The target is a BMC domain-containing protein from Lutispora.

Target sequence: MAGGALGLIEVVGLTTALAALDAACKNADVRLVGCEKVIGVDKAISITIEIAGQVAAVQSSVEAGEIAAKKVGKVIAVHVIPRPHEELEQIFMKFEEKYNQILLDNKIEEEK

Starting minibinder sequence: QKKKRKLTLREKRRLEEFIDRMMEDFEEIAEEAKEGGDEDSEEMIEEIRKFMKIARKIAKNYLEDEDGDVESFNQMKILLRIAFDEFLQ

Modelled complex:
């Protein structure tokens, strides 16, 4: 079931992205639906994490993620899109399908 | 309203084991790159070590912080796997 809103947190560096995602997911009921790496002209690596959920949850989680990320590194931008275009839903489903196996491997290791 | 379930001690140990196994995989990649003996390989090794140091710090926070939960842990595993597969090539 897709959420209603999309949150984007664009940061510098993978460590900053990890901190942002950790805080965002702990804050409210949101899920990771995308992750993009962009290498800038100055060789800096920016990472945009994309989270989905209900509008209020996404707004709260983006704020929490930004706060946590700023303690670790640089936040380039944050955005909340309350009603993202329908075509993005297929992209989110492909992302989730690709990484579903990681979750299944965890369950296979411990089946009790 | 969805409840967030906290990690048990067993699940926290499994997070630590997951990070340890990733470190072993990264060390194997680093040994193969070191045999290549070029400057690009040394930069790759340094990036891998920085990433793993930070991943360990995040795992330690889950062990010490009672705020960690199963769903956040699973999403963190996905991001760590993406980093391994996509970002630290």
């Amino acid at each position: 079931m897709a959420g209603g809103a999309l949150g984007l947190i664009e940061v510098v560096g993978l460590t900053t992205a990890l901190a942002a995602l950790d805080a965002a997911c702990k804050n409210a009921d949101v899920r990771l639906v995308g992750c993009e790496k962009v290498i800038g002209v100055d060789k800096a690596i920016s990472i945009t994490i994309e989270i989905a959920g209900q509008v209020a949850a996404v707004q709260s989680s983006v704020e929490a993620g930004e706060i946590a990320a700023k303690k670790v590194g640089k936040v380039i931008a944050v955005h909340v899109i309350p009603r993202p275009h329908e075509e993005l839903e297929q992209i989110f489903m492909k992302f989730e399908e690709k990484y579903n196996q990681i979750l299944l491997d965890n369950k296979i290791e411990e089946e009790k | 309203q969805k409840k967030k379930r906290k990690l048990t001690l067993r699940e926290k140990r499994r997070l630590e084991e997951f990070i340890d196994r990733m470190m072993e995989d990264f060390e194997e990649i680093a040994e193969e790159a070191k045999e290549g003996g070029d400057e690009d390989s040394e930069e790759m090794i340094e990036e891998i070590r920085k990433f793993m140091k930070i991943a360990r710090k995040i795992a330690k926070n889950y062990l010490e912080d009672e705020d960690g939960d199963v769903e956040s842990f699973n999403q963190m595993k996905i991001l760590l796997r993406i980093a391994f597969d996509e970002f630290l090539q």

Every structure and outcome described here is a computational prediction rather than a measurement.

What does R14N, in the binder's first helix, do to the starting design?

Result: The prediction is essentially unchanged. The binder has no reliable placement on the target with either arginine or the shorter, neutral asparagine. The starting design remains the parent sequence, the best so far and the basis for each new variant.

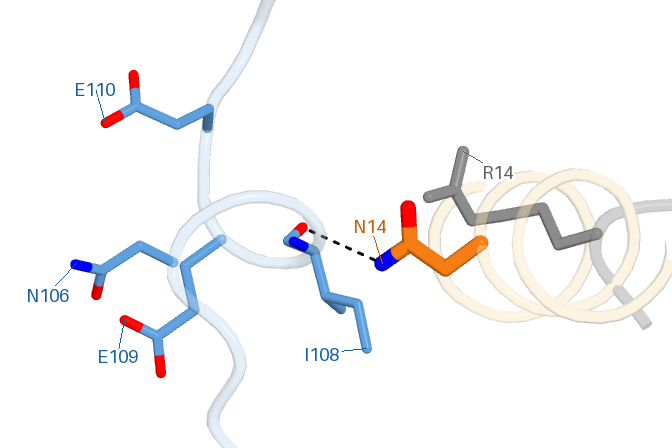
R14N near target N106, I108, E109 and E110, with the old side chain gray, the new one orange and target residues blue. Only one of the repeated predictions is pictured each time, with dashes for its possible hydrogen bonds; some don't hold up in repeat predictions, and the text doesn't count them.

How does Q75M, in the binder's third helix, compare?

Result: There is no appreciable predicted change. A flexible, nonpolar side chain in place of the amide leaves the binding position uncertain, and the substitution is dropped.

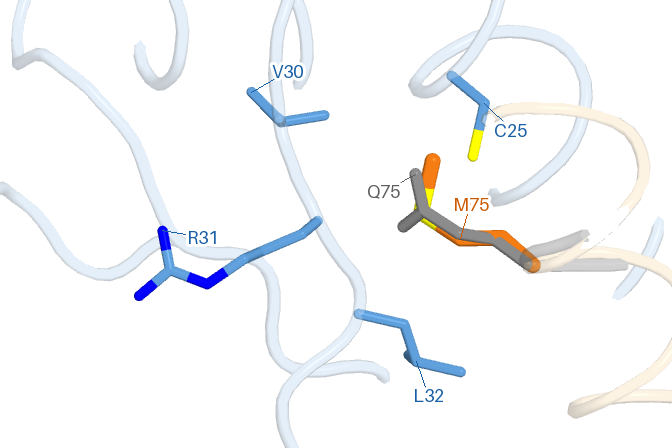
Q75M with target C25, V30, R31 and L32.

What happens with Q75I at the same position?

Result: The modelled interface deteriorates, so the parent sequence stays. Isoleucine is branched and stiffer than methionine, but with neither complex reliably placed, contacts cannot explain the difference.

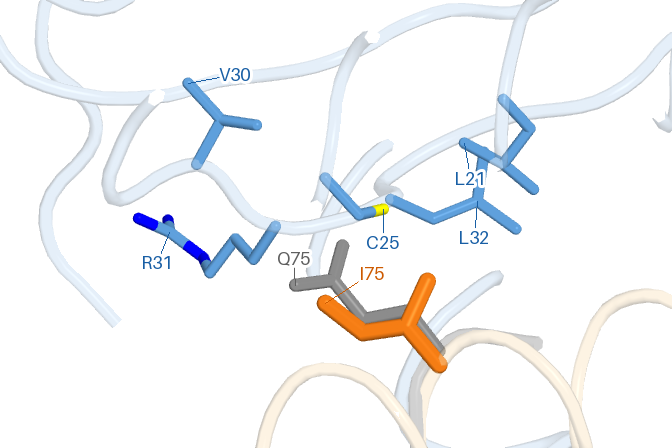
Q75I beside target L21, C25 and V30 to L32.

What follows from K4R, in the loop at the binder's N terminus?

Result: The prediction holds level. One positive side chain replaces another, the binder still finds no definite position, and K4 stays.

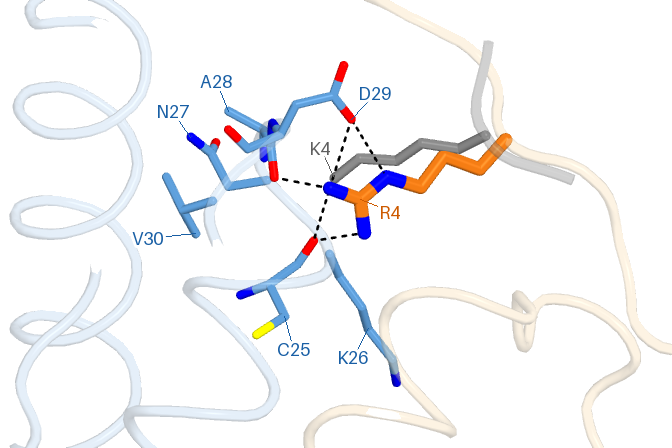
K4R and target residues C25 through V30.

How does Q1P/Q75N/F84V, altering the N terminus and third helix, fare?

Result: The modelled interface improves, and this variant becomes the parent sequence. The binder now has a defined position. N75 rests against target C25 and L32 and hydrogen bonds to the L32 backbone, while P1 only grazes target D29 and Q54, and V84 makes no lasting contact. A short amide plausibly suits this strand backbone, to which methionine and isoleucine side chains cannot hydrogen bond. Still, none of the three substitutions can be credited alone.

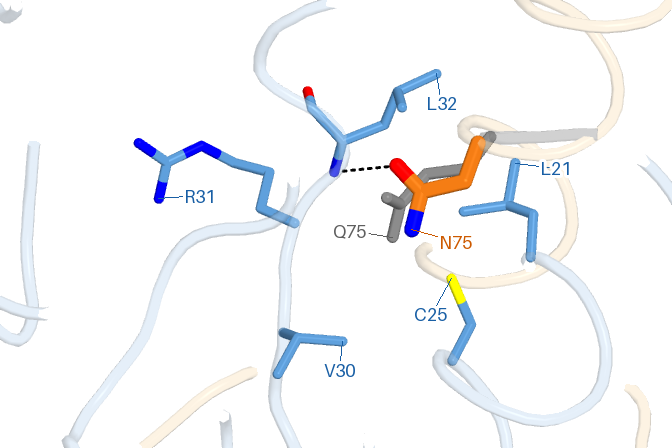
Q75N among target L21, C25, V30, R31 and L32.

What is the effect of E47H/D67K, in the second helix and the loop after it?

Result: The pair brings a predicted loss and is discarded. Binder E47 only brushes target T15 in the parent sequence, and D67 has no steady partner, yet the variant can no longer be placed reliably. Removing two negative charges may matter, but direct contacts do not account for it.

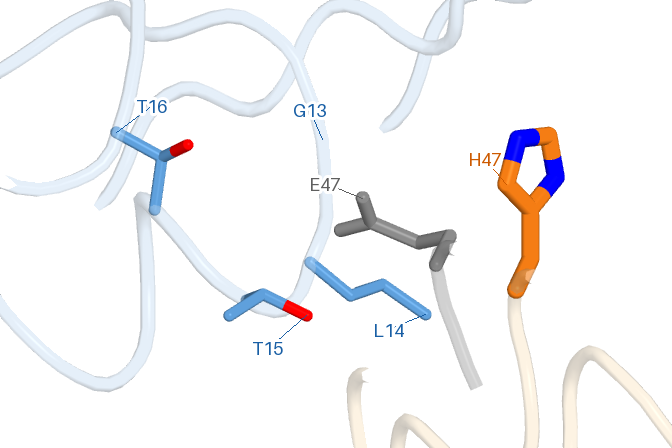
E47H near target G13, L14, T15 and T16.

What does L79F do in the third helix?

Result: It gives a predicted gain and joins the parent sequence. Leucine touches target L18 and L21, while phenylalanine keeps both and also reaches A17, C35 and I49. The larger ring probably fills a hydrophobic hollow between the target's helix and strands. Binder S72 also settles against target C25, and binder F87 gains contact with target E36 and a backbone hydrogen bond to K37.

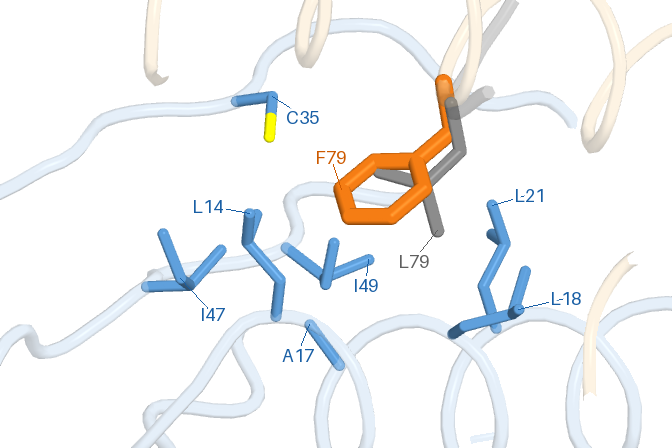
L79F with target L14, A17, L18, L21, C35, I47 and I49.

How does the design respond to R10D in the first helix?

Result: The prediction barely moves, and R10 is retained. Arginine lies against target E109, whereas aspartate has no persistent contact. Since even a charge reversal is tolerated, that contact seems to contribute little.

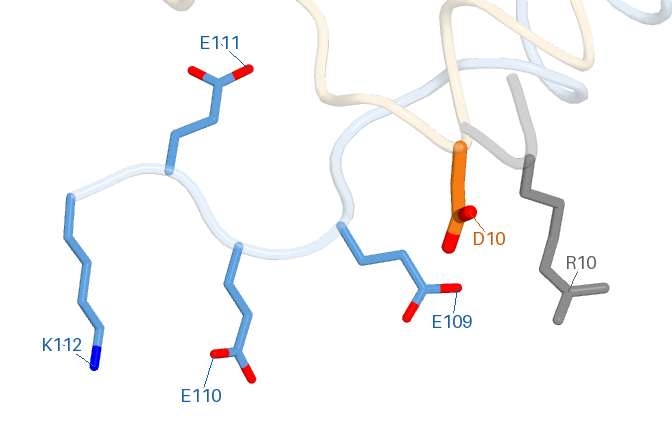
R10D beside target E109, E110, E111 and K112.

What comes of M76V in the third helix?

Result: The modelled interface improves, and V76 is carried forward. Methionine lies on target L18, while the shorter valine lies against D22. Elsewhere, binder R14, F18 and N74 gain contacts with target E110, N106 and Y99 respectively, though binder I82 loses Y99. Valine is no obvious partner for aspartate, so the benefit may come from letting the binder settle differently.

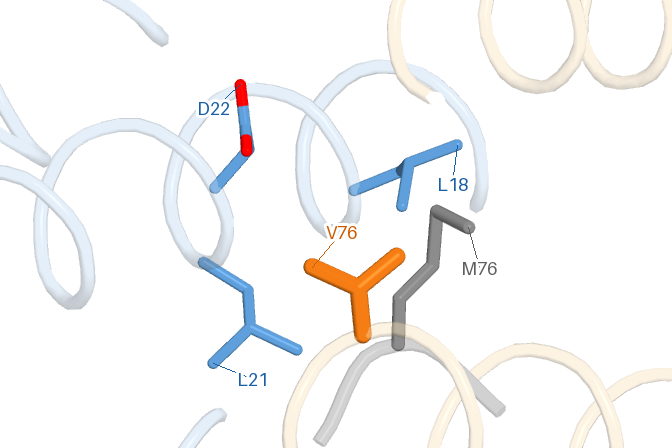
M76V with target L18, L21 and D22.

How does R21Y/D40S/E86D, with one substitution in each helix, compare?

Result: No clear predicted gain or loss emerges, and the parent sequence stands. Y21 gives up the arginine's salt bridge to target E109, and S40 loses a faint contact with target K43. The shorter D86 preserves the salt bridge to target K98. The lost contacts look dispensable, although opposing effects could cancel.

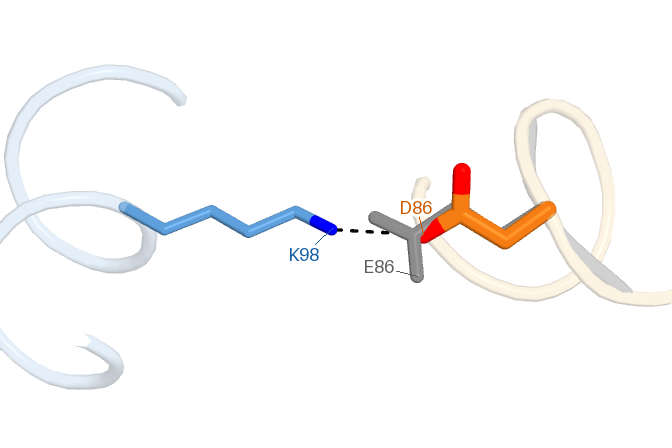
E86D and target K98.

What happens with E47I in the second helix?

Result: The outcome is about even, so E47 stays. Isoleucine loses the glutamate's light touch on target T15. Binder K77 gains a hydrogen bond to target N106, and binder R81 and I82 meet target Y99. Meanwhile, binder R14 and F18 leave target E110 and N106, and binder F51 loses its backbone hydrogen bond to T15. These shifts appear to balance.

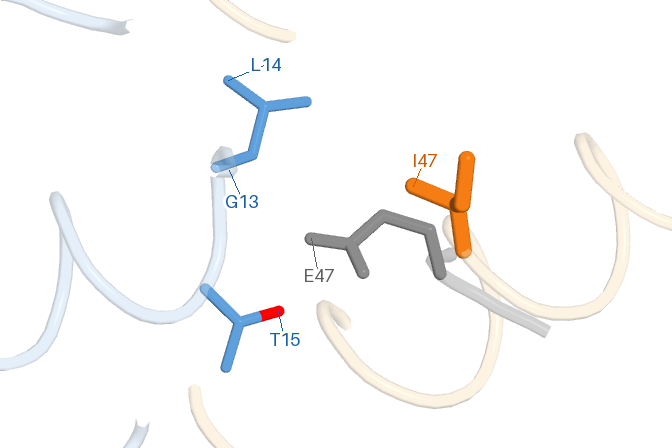
E47I near target G13, L14 and T15.

And what about E47K?

Result: Here the modelled interface deteriorates, and the variant is set aside. Lysine also makes no steady contact, and the same binder F18 and F51 interactions disappear. Binder I82 and E86 pick up target Y99, but binder I54 comes off target L18. Because isoleucine is tolerated, adding positive charge is a likelier problem than losing the acid.

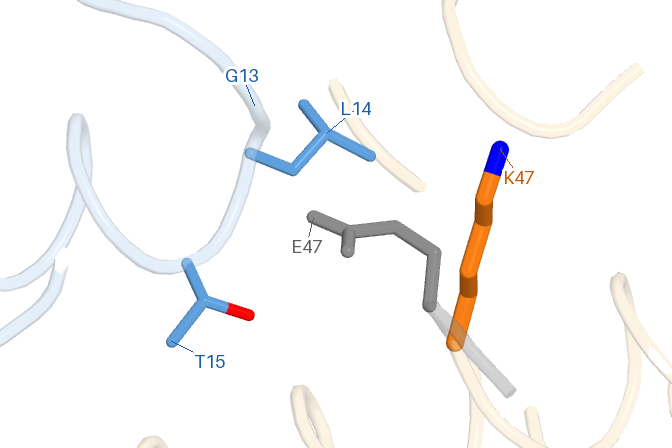
E47K near target G13, L14 and T15.

What does I54V do in the second helix?

Result: A predicted gain follows, and V54 enters the parent sequence. Valine touches target T15 and L18 just as isoleucine does, and binder K4 gains contact with target D29. One carbon fewer may allow a closer fit, though the local contacts show no clear cause.

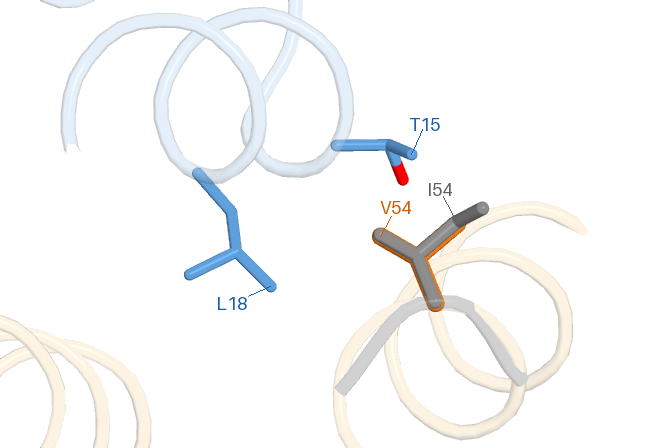
I54V against target T15 and L18.

How does R14T/F51H/A55I, spanning the first two helices, fare?

Result: The predicted loss is large, and none of these is kept. Binder F51 covers target L14 and L18 and makes a backbone hydrogen bond to T15, whereas histidine touches and hydrogen bonds to T15 alone. I55 presses on target L18, which alanine scarcely reaches, while binder V54 loses it. T14 only skims target E110, where arginine rests, and binder R21 loses its salt bridge to E109. Poorer coverage of the two leucines and crowding by I55 are both plausible causes, but they cannot be separated.

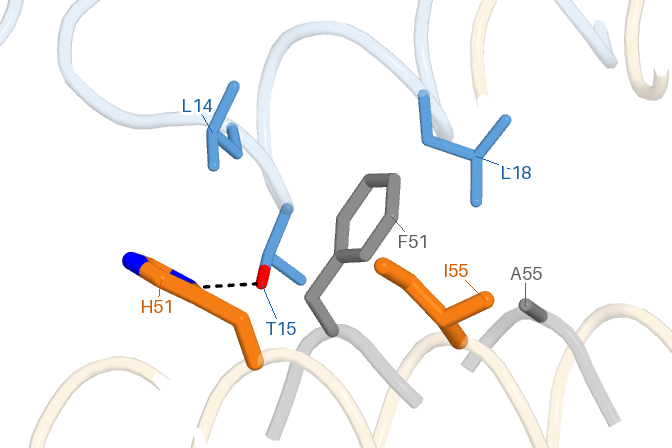
F51H/A55I with target L14, T15 and L18.

What is the effect of R21K in the first helix?

Result: The modelled interface is about as good as before, and R21 remains. Lysine keeps the charge but not the salt bridge to target E109, and binder K4 leaves target D29. As with the tyrosine variant, this bridge appears to matter little.

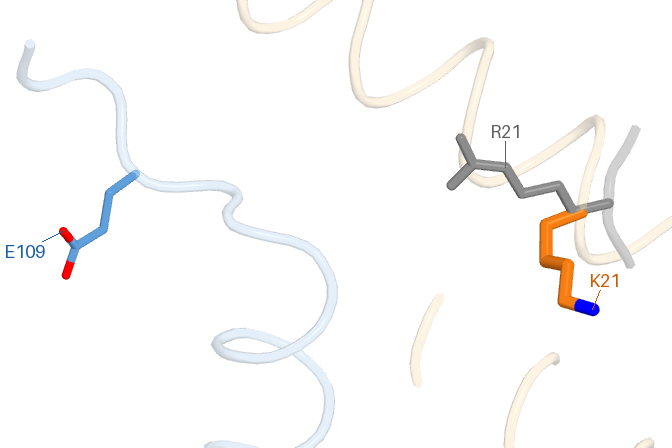
R21K and target E109.

What comes of S72Y/L88K, at opposite ends of the third helix?

Result: The modelled interface improves, and both substitutions pass into the parent sequence. Serine touches target C25 and hydrogen bonds to its backbone. Tyrosine spreads across target D22, C25 and K26 and hydrogen bonds to D22, taking over the D22 and K26 contacts from binder Y62. K88 gives up the leucine's contact with target L14.

Binder K2 also gains a hydrogen bond to the target C25 backbone, and binder F51 and I78 gain packing on target T15 and F95 respectively. Tyrosine's broad ring and polar tip seem suited to this partly charged surface, but its effect is not isolated from that of L88K.

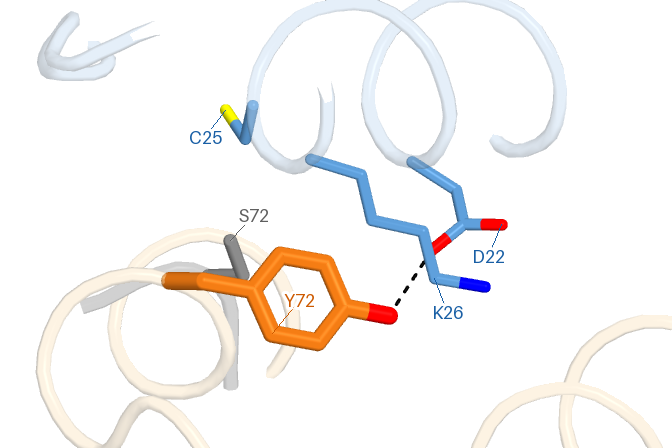
S72Y against target D22, C25 and K26.

How does the design respond to F51W in the second helix?

Result: The modelled interface deteriorates sharply, so F51 stays. Phenylalanine lies across target L14, T15 and L18, while with tryptophan the binder has no dependable position. The double ring is probably too bulky. Taken with the histidine variant, this suggests that the site selects for both size and nonpolar character.

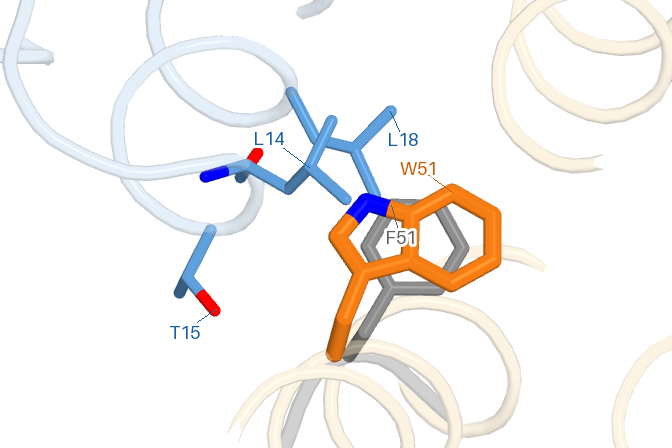
F51W with target L14, T15 and L18.

What does R14H/I78L do in the first and third helices?

Result: It causes a large predicted loss and is not adopted. Binder I78 touches target L32, F95, Y99 and L103, but leucine keeps only L32, and binder V54 loses target L18. Position 14 merely trades a glancing contact with target E109 for one with I108. Leucine's different branching is the likelier cause, though it is not tested alone.

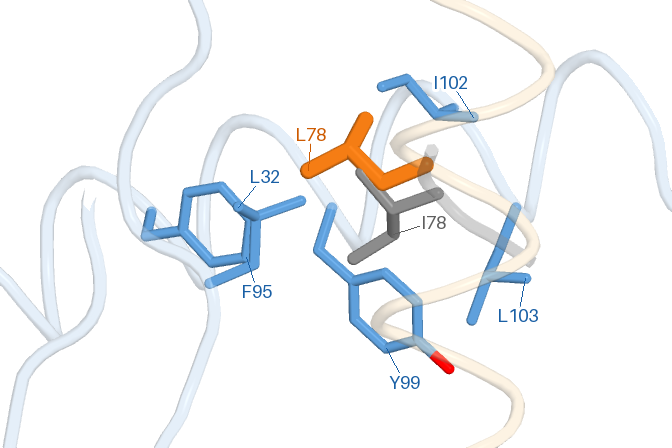
I78L among target L32, F95, Y99, I102 and L103.

What happens with I82T in the third helix?

Result: The predicted loss is severe, and I82 is retained. Isoleucine nestles against target C35, F95 and Y99. Threonine keeps C35 and hydrogen bonds to Y99 but no longer packs against either ring. Binder F79 gains target I49, and binder E86 and F87 gain K37, while binder K2 loses target C25 and A28, and F51 loses packing on T15. A hydrogen bond apparently cannot replace nonpolar bulk here.

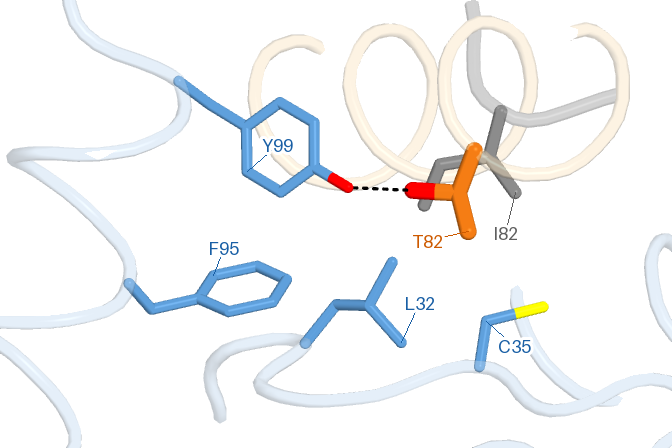
I82T with target L32, C35, F95 and Y99.

The best design overall carries Q1P/I54V/S72Y/Q75N/M76V/L79F/F84V/L88K. Its interface is confidently modelled, and it is a large predicted gain over the start.

Final sequence: PKKKRKLTLREKRRLEEFIDRMMEDFEEIAEEAKEGGDEDSEEMIEEIRKFMKVARKIAKNYLEDEDGDVEYFNNVKIFLRIAVDEFKQ

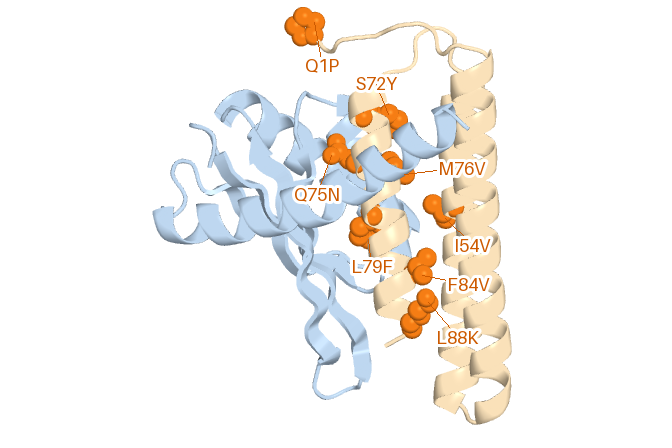
The final complex, with the target pale blue, the binder pale orange and side chains that differ from the start as orange spheres.

The predictions favor a binder with closely fitted hydrophobic side chains on its second and third helices. Binder F79 supplies a ring for the hollow around target L14, A17, L18, L21 and C35, while I78 and I82 supply branched, nonpolar bulk against target L32, C35, F95 and Y99. Binder F51 and the compact V54 cover target T15 and L18, and valine is preferred to methionine at binder position 76.

Beside this core, the favored design uses a short amide, N75, to hydrogen bond to the target backbone at V30 and L32, and a tyrosine, Y72, to engage target D22, C25 and K26. Both arrive with other substitutions, so their individual value is less certain. Binder contacts with target E109 seem optional.

The predictions argue against tryptophan at binder position 51, threonine at 82, lysine at 47 and isoleucine at 75. Histidine at 51 and leucine at 78 are also suspect, though each appears only in combination. Above all, the modelled interface favors keeping the size, shape and nonpolar character of the central side chains over trading their packing for a hydrogen bond.